The target is a PemK-like protein from Oxalobacteraceae.

Target sequence: MKMTNPALAMGDILRAWTPFDGHPNVAGPKFRPVIFLGETVINGVTHWVVAYGTTRMQAGKESKSGTDFIIRCTNDSSMVMNSDTRFDFSKLFAIPATTEFFSANKRSTLARIAKIPQQDLPQAAACMAAAKVGQALGRLGVRL

Starting binder sequence: MKFSKKDIEKIYKKQQKESKKLLKKNYDKDKGDSLEDLMKEADKVFLKMFLNWVDDKLKKDKKKKKKKQ

In silico complex, binder last:
Amino acid sequence: MKMTNPALAMGDILRAWTPFDGHPNVAGPKFRPVIFLGETVINGVTHWVVAYGTTRMQAGKESKSGTDFIIRCTNDSSMVMNSDTRFDFSKLFAIPATTEFFSANKRSTLARIAKIPQQDLPQAAACMAAAKVGQALGRLGVRL
Amino acid sequence: MKFSKKDIEKIYKKQQKESKKLLKKNYDKDKGDSLEDLMKEADKVFLKMFLNWVDDKLKKDKKKKKKKQ
Repeated sequence: MKMTNPALAMGDILRAWTPFDGHPNVAGPKFRPVIFLGETVINGVTHWVVAYGTTRMQAGKESKSGTDFIIRCTNDSSMVMNSDTRFDFSKLFAIPATTEFFSANKRSTLARIAKIPQQDLPQAAACMAAAKVGQALGRLGVRL
Repeated sequence: MKFSKKDIEKIYKKQQKESKKLLKKNYDKDKGDSLEDLMKEADKVFLKMFLNWVDDKLKKDKKKKKKKQ
């Protein structure tokens, strides 16, 4: 049940069955792109801290904070994302690093790991900083 | 693609400056955050992700050499 992948790095993109609000221990029905930010241990269980991706582009509201980061799917050479995807770094989630959450086929290794396109790294860093990702990771026990 | 150490350093410096420029563009002083602290945070996360990109290139080079053996 535990994922057995090599160590992930900040900015790796994977997919996860993201939980619904209020049900953090139950895998959701959508296998979404997520950006890996760090690893922590909660109650003896390894968790991966991620930002969820959405294909819903909500103009105006989130862009005022500068915490929304968009990857254009034409820049995703790994073909992990089928559509332009928005990540909100102000909302981080610690998810158990298990096949229930991170595997589409119950295998303990990730089938595909993408990275934030090199050309998008400056914007990703700016959005993460605006969202105070370092403080949020510190509260979750993740070291930068 | 082949990058010299000097090419990688130039990309790093240019993109680090760009990330701070983007952060300044969206900075909201009314939230009470220190712009200097936010820029230090951007530098920290940018470096971490940039080194990951460099590491990925080095891993690809090692895999190519092992296949030849």

The structures and binding outcomes described here are all computed, with no experimental measurement behind them.

## Variant 1

The binder with Asn26Gln/Val45Lys/Lys48Ala should bind the target far less avidly than the starting design, which remains the incumbent. In the binder's second helix, Val45 rests against target Met10, Ala125, Met128 and Leu144; in a changed pose, lysine reaches only Leu144. Ala48 loses the target's Met10 and Leu144, and Gln26, in the first helix, loses its Gly66. Placing a charge on this nonpolar patch is a plausible cause.

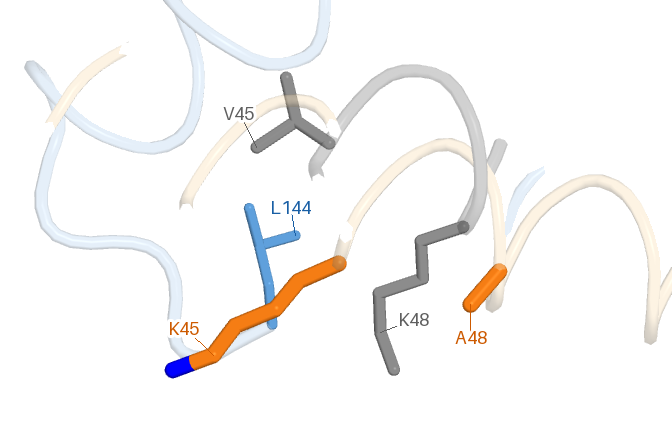
Val45Lys and Lys48Ala near target Leu144, with the old binder laid onto the new pose, old side chains gray, new ones orange and target residues blue. Here and below, any dashes link polar atoms that lie close in one sampled model; the description keeps to bonds found in a majority of the models.

## Variant 2

Glu18Lys/Ser19Ala/Asp56Glu is predicted to leave binding essentially as it was, and is not kept. Binder positions 18 and 19, in the first helix, still touch target Pro122, and position 56, in the second, still touches target Lys115. The charge at 18 therefore appears to matter little.

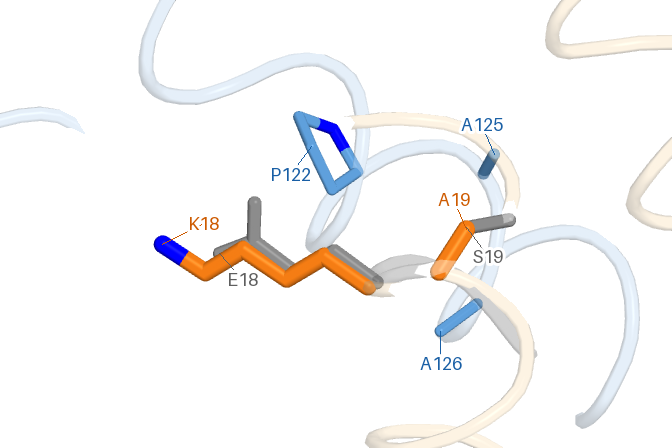
Ser19Ala and Glu18Lys beside target Pro122, Ala125 and Ala126.

## Variant 3

On this prediction, Asp33Val/Glu41Phe/Asp56Ser would make binding much weaker, and the incumbent stands. The edits remove three acidic side chains: loop residue Asp33 forms a salt bridge with target Lys132, second-helix Glu41 hydrogen-bonds to the backbone of target Gly134, and Asp56 touches target Lys115. The variant cannot be placed reliably, so its new contacts are unknown.

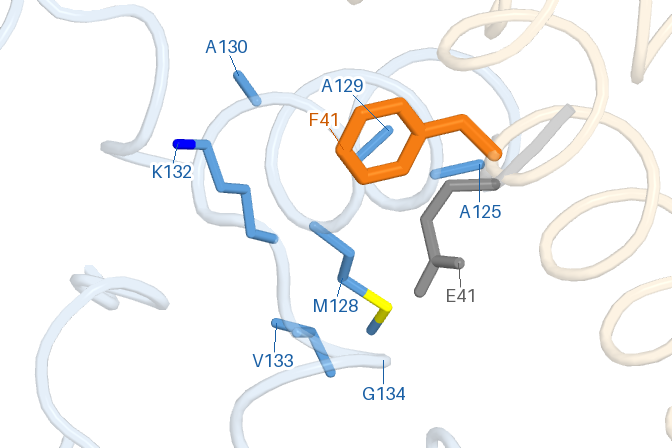
Glu41Phe laid onto the earlier design's pose, near target Ala129, Lys132 and Gly134.

## Variant 4

Owing to Lys31Ser/Val45Ile/Met49Leu, the modelled complex strengthens, and this variant becomes the incumbent. Ile45 trades target Met10 and Leu144 for Ala129, keeping Ala125 and Met128. One helical turn along, Leu49 retains target Met10, Ala124, Ala125 and Met128 while giving up Gly11 and Leu121. Loop residue Ser31 makes no lasting contact. These branched side chains may seat the helices better, since binder Ser19 gains hydrogen bonds to the target backbone at Pro122 and Ala126, although some peripheral contacts lapse.

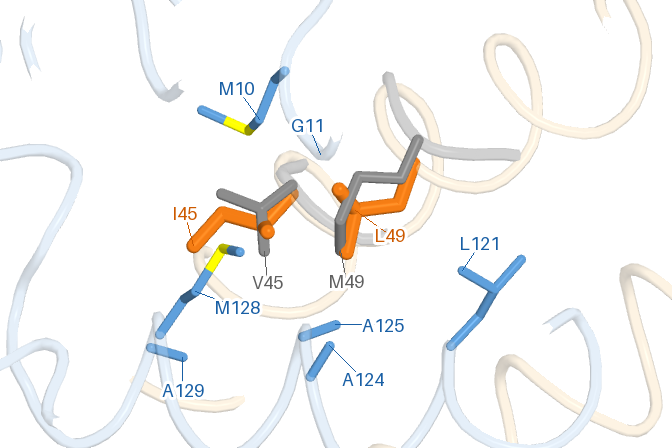
Met49Leu and Val45Ile against target Met10, Ala124, Ala125, Met128 and Ala129.

## Variant 5

With Ala42Met/Lys48Ser/Leu49Met, the binder should hold the target less avidly than the incumbent, which stays. In the second helix, Met42 presses on target Ala125, Ala126 and Ala129, and Met49 regains target Leu121, but Ser48 loses target Leu144 and only grazes Met10. Binder Ser19 and Asn52 each lose a hydrogen bond to the target backbone, so the added bulk may disturb the fit.

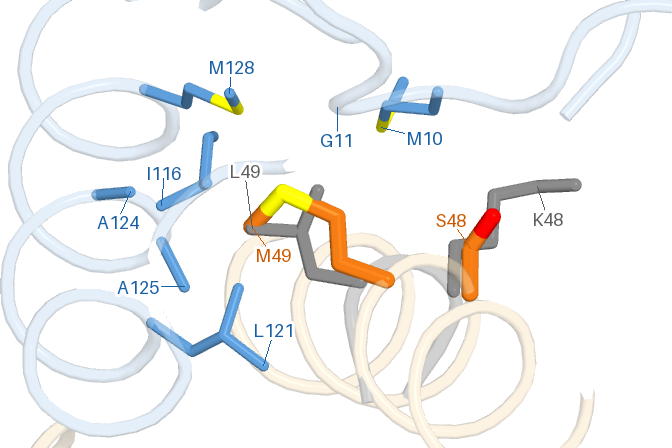
Leu49Met and Lys48Ser near target Met10, Leu121, Ala125 and Met128.

## Variant 6

The predicted effect of Leu23Tyr/Phe46Tyr/Lys48Arg is to reduce binding sharply, and the edits are dropped. Tyr23, in the first helix, adds target Ala126 to Ala129 and Ala130. Tyr46, in the second, keeps target Leu121, Pro122 and Ala125, while Arg48 gains a hydrogen bond to the backbone of target Leu144. Binder Ser19 loses its bond to target Ala126, but the contacts hardly explain so large a decline. The tyrosine hydroxyls may be poorly accommodated on a nonpolar surface.

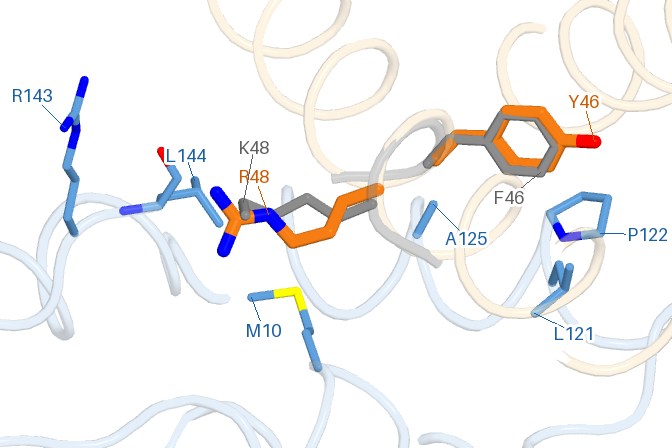
Phe46Tyr and Lys48Arg near target Met10, Leu121, Pro122, Ala125 and Leu144.

## Variant 7

Gln15Phe/Leu38Phe/Glu41Ser would, by prediction, make binding far weaker, leaving the incumbent in place. First-helix Gln15 hydrogen-bonds to target Gln118, whereas phenylalanine can only lie against Gln118, Leu121 and Pro122. In the second helix, Phe38 settles on target Ala129 and Ala130 as Ser41 lets go of Ala129. Binder Ser19 loses both bonds to the target backbone, suggesting that the new rings displace the first helix.

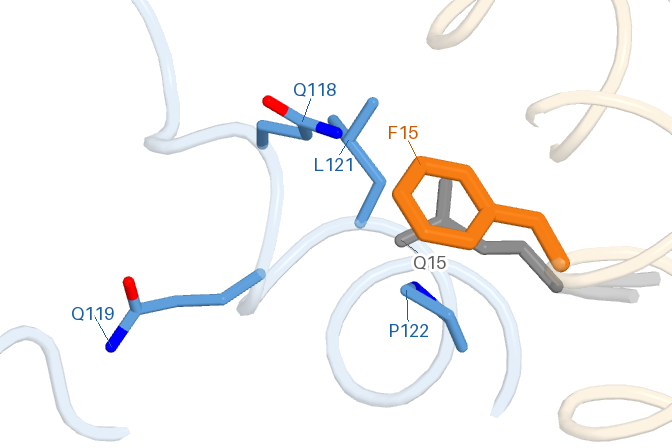
Gln15Phe beside target Gln118, Leu121 and Pro122.

## Variant 8

Under Asp33Thr/Leu38Met/Lys48Gln, the modelled complex stays about as stable as before, and the incumbent is retained. Thr33 gives up the salt bridge to target Lys132, and Gln48 keeps target Met10 but not Leu144. Packing of Met38 on target Ala129 and Ala130, with a new hydrogen bond from the binder's Ser31 backbone to target Lys132, may offset these losses.

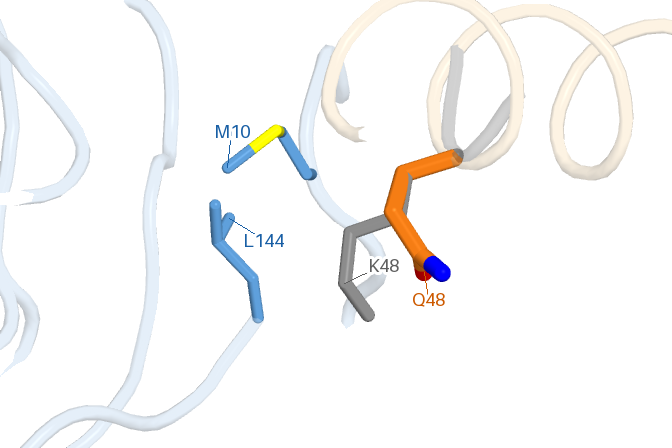
Lys48Gln near target Met10 and Leu144.

## Variant 9

The binder carrying Leu38Glu/Ala42Lys/Phe50Glu should bind far less avidly than the incumbent, and is set aside. All three original residues lie in the second helix and only brush the target, Leu38 and Ala42 near its Ala129 and Phe50 near its Gln118 and Leu121. No dependable pose emerges. Charges here may disrupt the nonpolar edge of the interface or the binder's own fold.

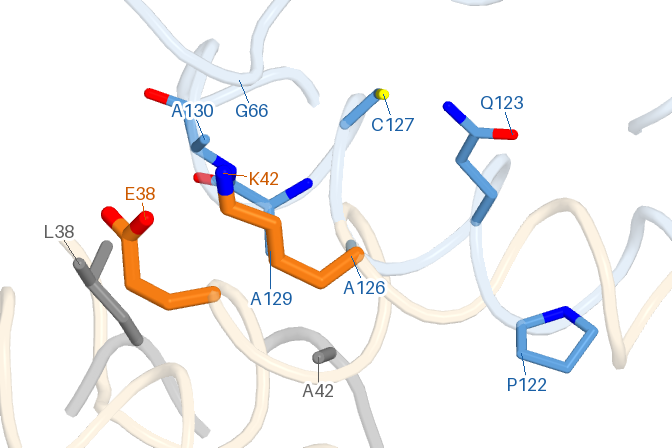
Ala42Lys and Leu38Glu laid onto the earlier design's pose, near target Ala126, Ala129 and Ala130.

## Variant 10

What Glu41Tyr/Ile45Trp/Phe46Ala does in the model is reduce binding, so the incumbent holds. Tyr41 still meets target Ala129, and Trp45 extends to target Met10, Val133, Gly134 and Leu144. Ala46, however, abandons target Leu121 and Pro122, and binder Gln15 and Ser19 each lose a hydrogen bond. Wider coverage at 45 seemingly cannot replace the ring at 46.

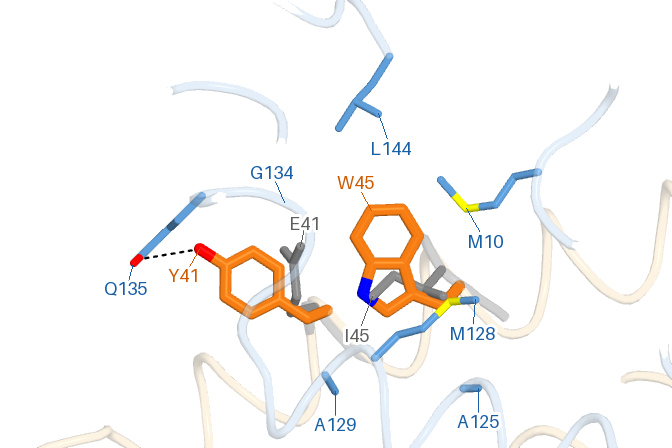
Ile45Trp and Glu41Tyr near target Met10, Met128, Ala129, Gly134 and Leu144.

## Variant 11

On this prediction, Ile11Leu/Asn26Leu/Glu41Asp would make binding stronger, and the variant becomes the incumbent. Where Asn26 touches only target Gly66, leucine also covers Ala126, Cys127 and Ala130, a patch suited to a nonpolar side chain. Position 41 moves from target Ala129 to Leu144, which binder Lys44 also regains. Leu11, in the first helix, grazes target Gln118 as isoleucine does. Leu26 is the likeliest contributor, though it is not tested alone.

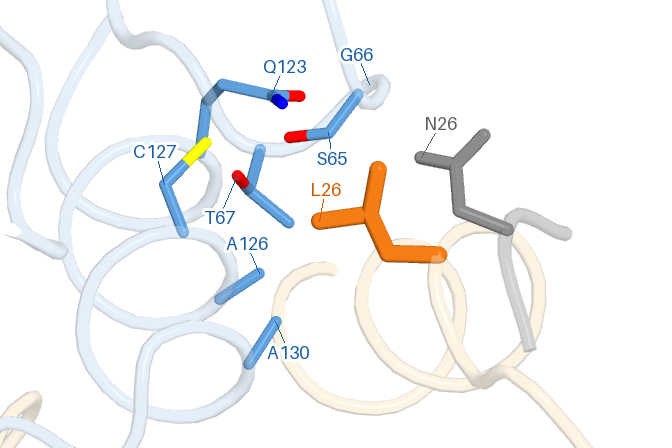
Asn26Leu against target Gly66, Ala126, Cys127 and Ala130.

## Variant 12

Owing to Leu26Asn/Leu38Thr/Asn52Ser, the predicted complex weakens, and the edits are discarded. Asn26 falls back to target Gly66 alone, while Thr38 rests on target Ala129. In the second helix, Asn52 hydrogen-bonds to target Asp12, Lys115 and the Met10 backbone; the shorter serine keeps only Lys115. Either the lost packing or the thinner polar network could be responsible.

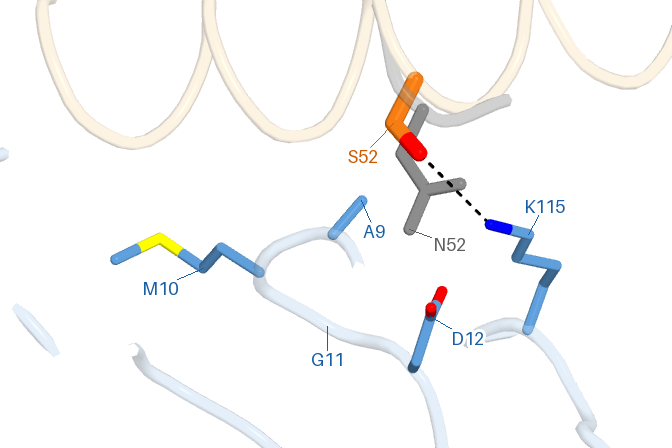
Asn52Ser near target Ala9, Met10, Asp12 and Lys115.

## Variant 13

The binder with Asp33Ser/Lys40Asp/Lys63Ala should bind about as avidly as the incumbent, which is kept. Ser33 replaces the salt bridge with hydrogen bonds to target Lys132 and Gln135, and the binder's Ser31 backbone also bonds to that lysine. Second-helix positions 40 and 63 stay clear of the target. A small polar residue thus appears sufficient at 33.

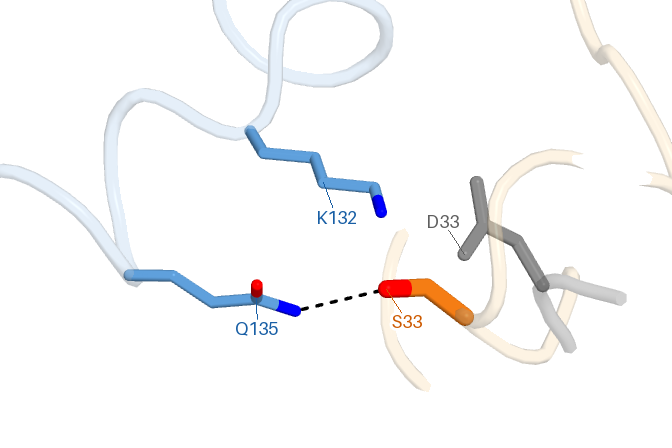
Asp33Ser beside target Lys132 and Gln135.

## Variant 14

Leu11Phe/Asp41Glu/Phe46Met is expected to reduce binding greatly, and is not carried forward. Phe11 makes fuller contact with target Gln118, but Glu41 only skims target Leu144, and Met46 loses target Pro122 while keeping Leu121 and Ala125. A flexible chain may be a poor substitute for an aromatic face against proline.

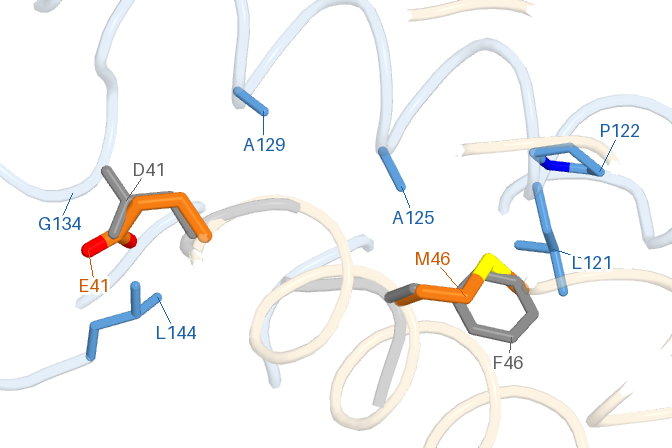
Phe46Met and Asp41Glu near target Leu121, Pro122, Ala125 and Leu144.

## Variant 15

In the model, Asp33Glu/Asp41Arg/Ile45Val would make binding much weaker, so the incumbent remains. Glu33 loses the salt bridge to target Lys132, Arg41 exchanges packing on target Leu144 for a hydrogen bond to the Ala129 backbone, and Val45 no longer reaches either Ala129 or Leu144. Binder Leu23 and Leu26 also shed contacts, suggesting that the loosening spreads to the first helix.

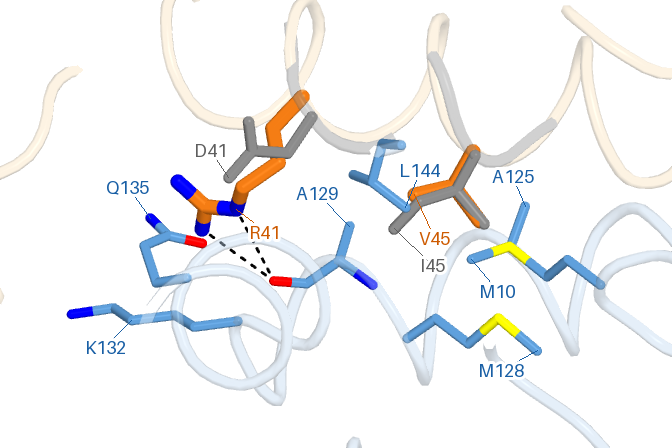
Ile45Val and Asp41Arg near target Ala125, Met128, Ala129 and Leu144.

## Variant 16

With Glu18Gln/Ser19Thr/Lys48Ile, the computed complex stays about as strong as before, and the incumbent is unchanged. Gln18 still touches target Pro122. Thr19 trades a hydrogen bond to that proline's backbone for packing on target Ala125 and Ala126. Ile48 keeps target Met10 and Leu144, implying that lysine serves here mainly through its hydrocarbon stem.

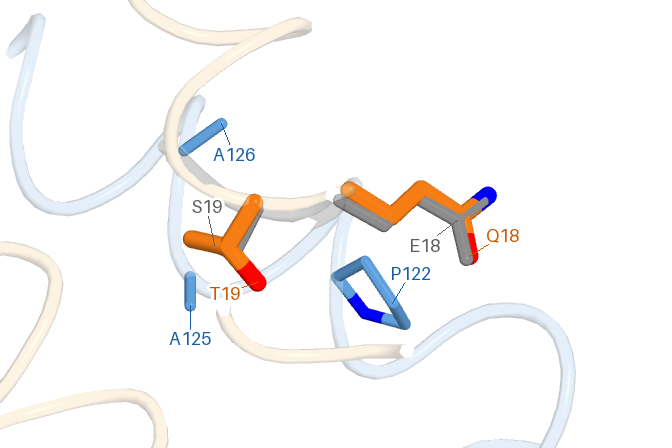
Ser19Thr and Glu18Gln beside target Pro122, Ala125 and Ala126.

## The final design

The best design overall is variant 11, which carries Ile11Leu/Asn26Leu/Lys31Ser/Glu41Asp/Val45Ile/Met49Leu and is predicted to bind better than the start, with a confidently modelled interface.

Final binder sequence: MKFSKKDIEKLYKKQQKESKKLLKKLYDKDSGDSLEDLMKDADKIFLKLFLNWVDDKLKKDKKKKKKKQ

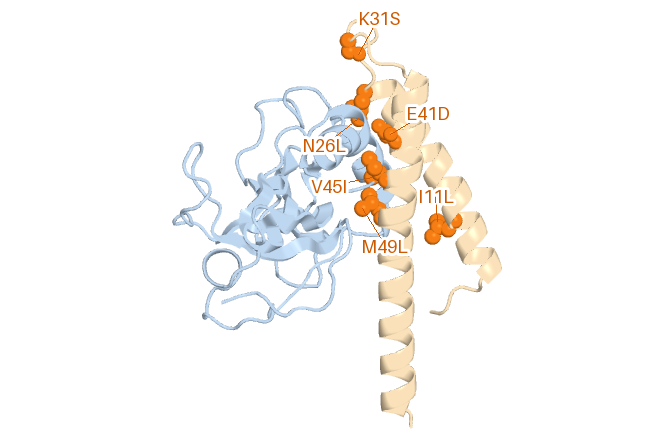
The whole final complex, with the target pale blue, the binder pale orange and side chains that differ from the start as orange spheres.

The predictions favor a binder that covers the target's alanine-rich helical surface from Leu121 to Ala130, together with Met10 and Leu144. Branched aliphatic side chains suit binder positions 23, 26, 45 and 49, and phenylalanine suits 46, where every replacement accompanies a decline. The preferred polar anchors are binder Gln15 against target Gln118, and binder Asn52 against target Asp12, Lys115 and the Met10 backbone. The binder tolerates varied residues at 18, small ones at 19, small polar ones at 33, and glutamine or isoleucine in place of Lys48; aspartate serves at 41.

Because the edits come in groups, these assignments remain inferences. The predictions argue against charges at binder positions 38, 42 and 45, very short side chains at 46 and 48, and new aromatic rings along the interface, which repeatedly add contacts in variants expected to bind more weakly.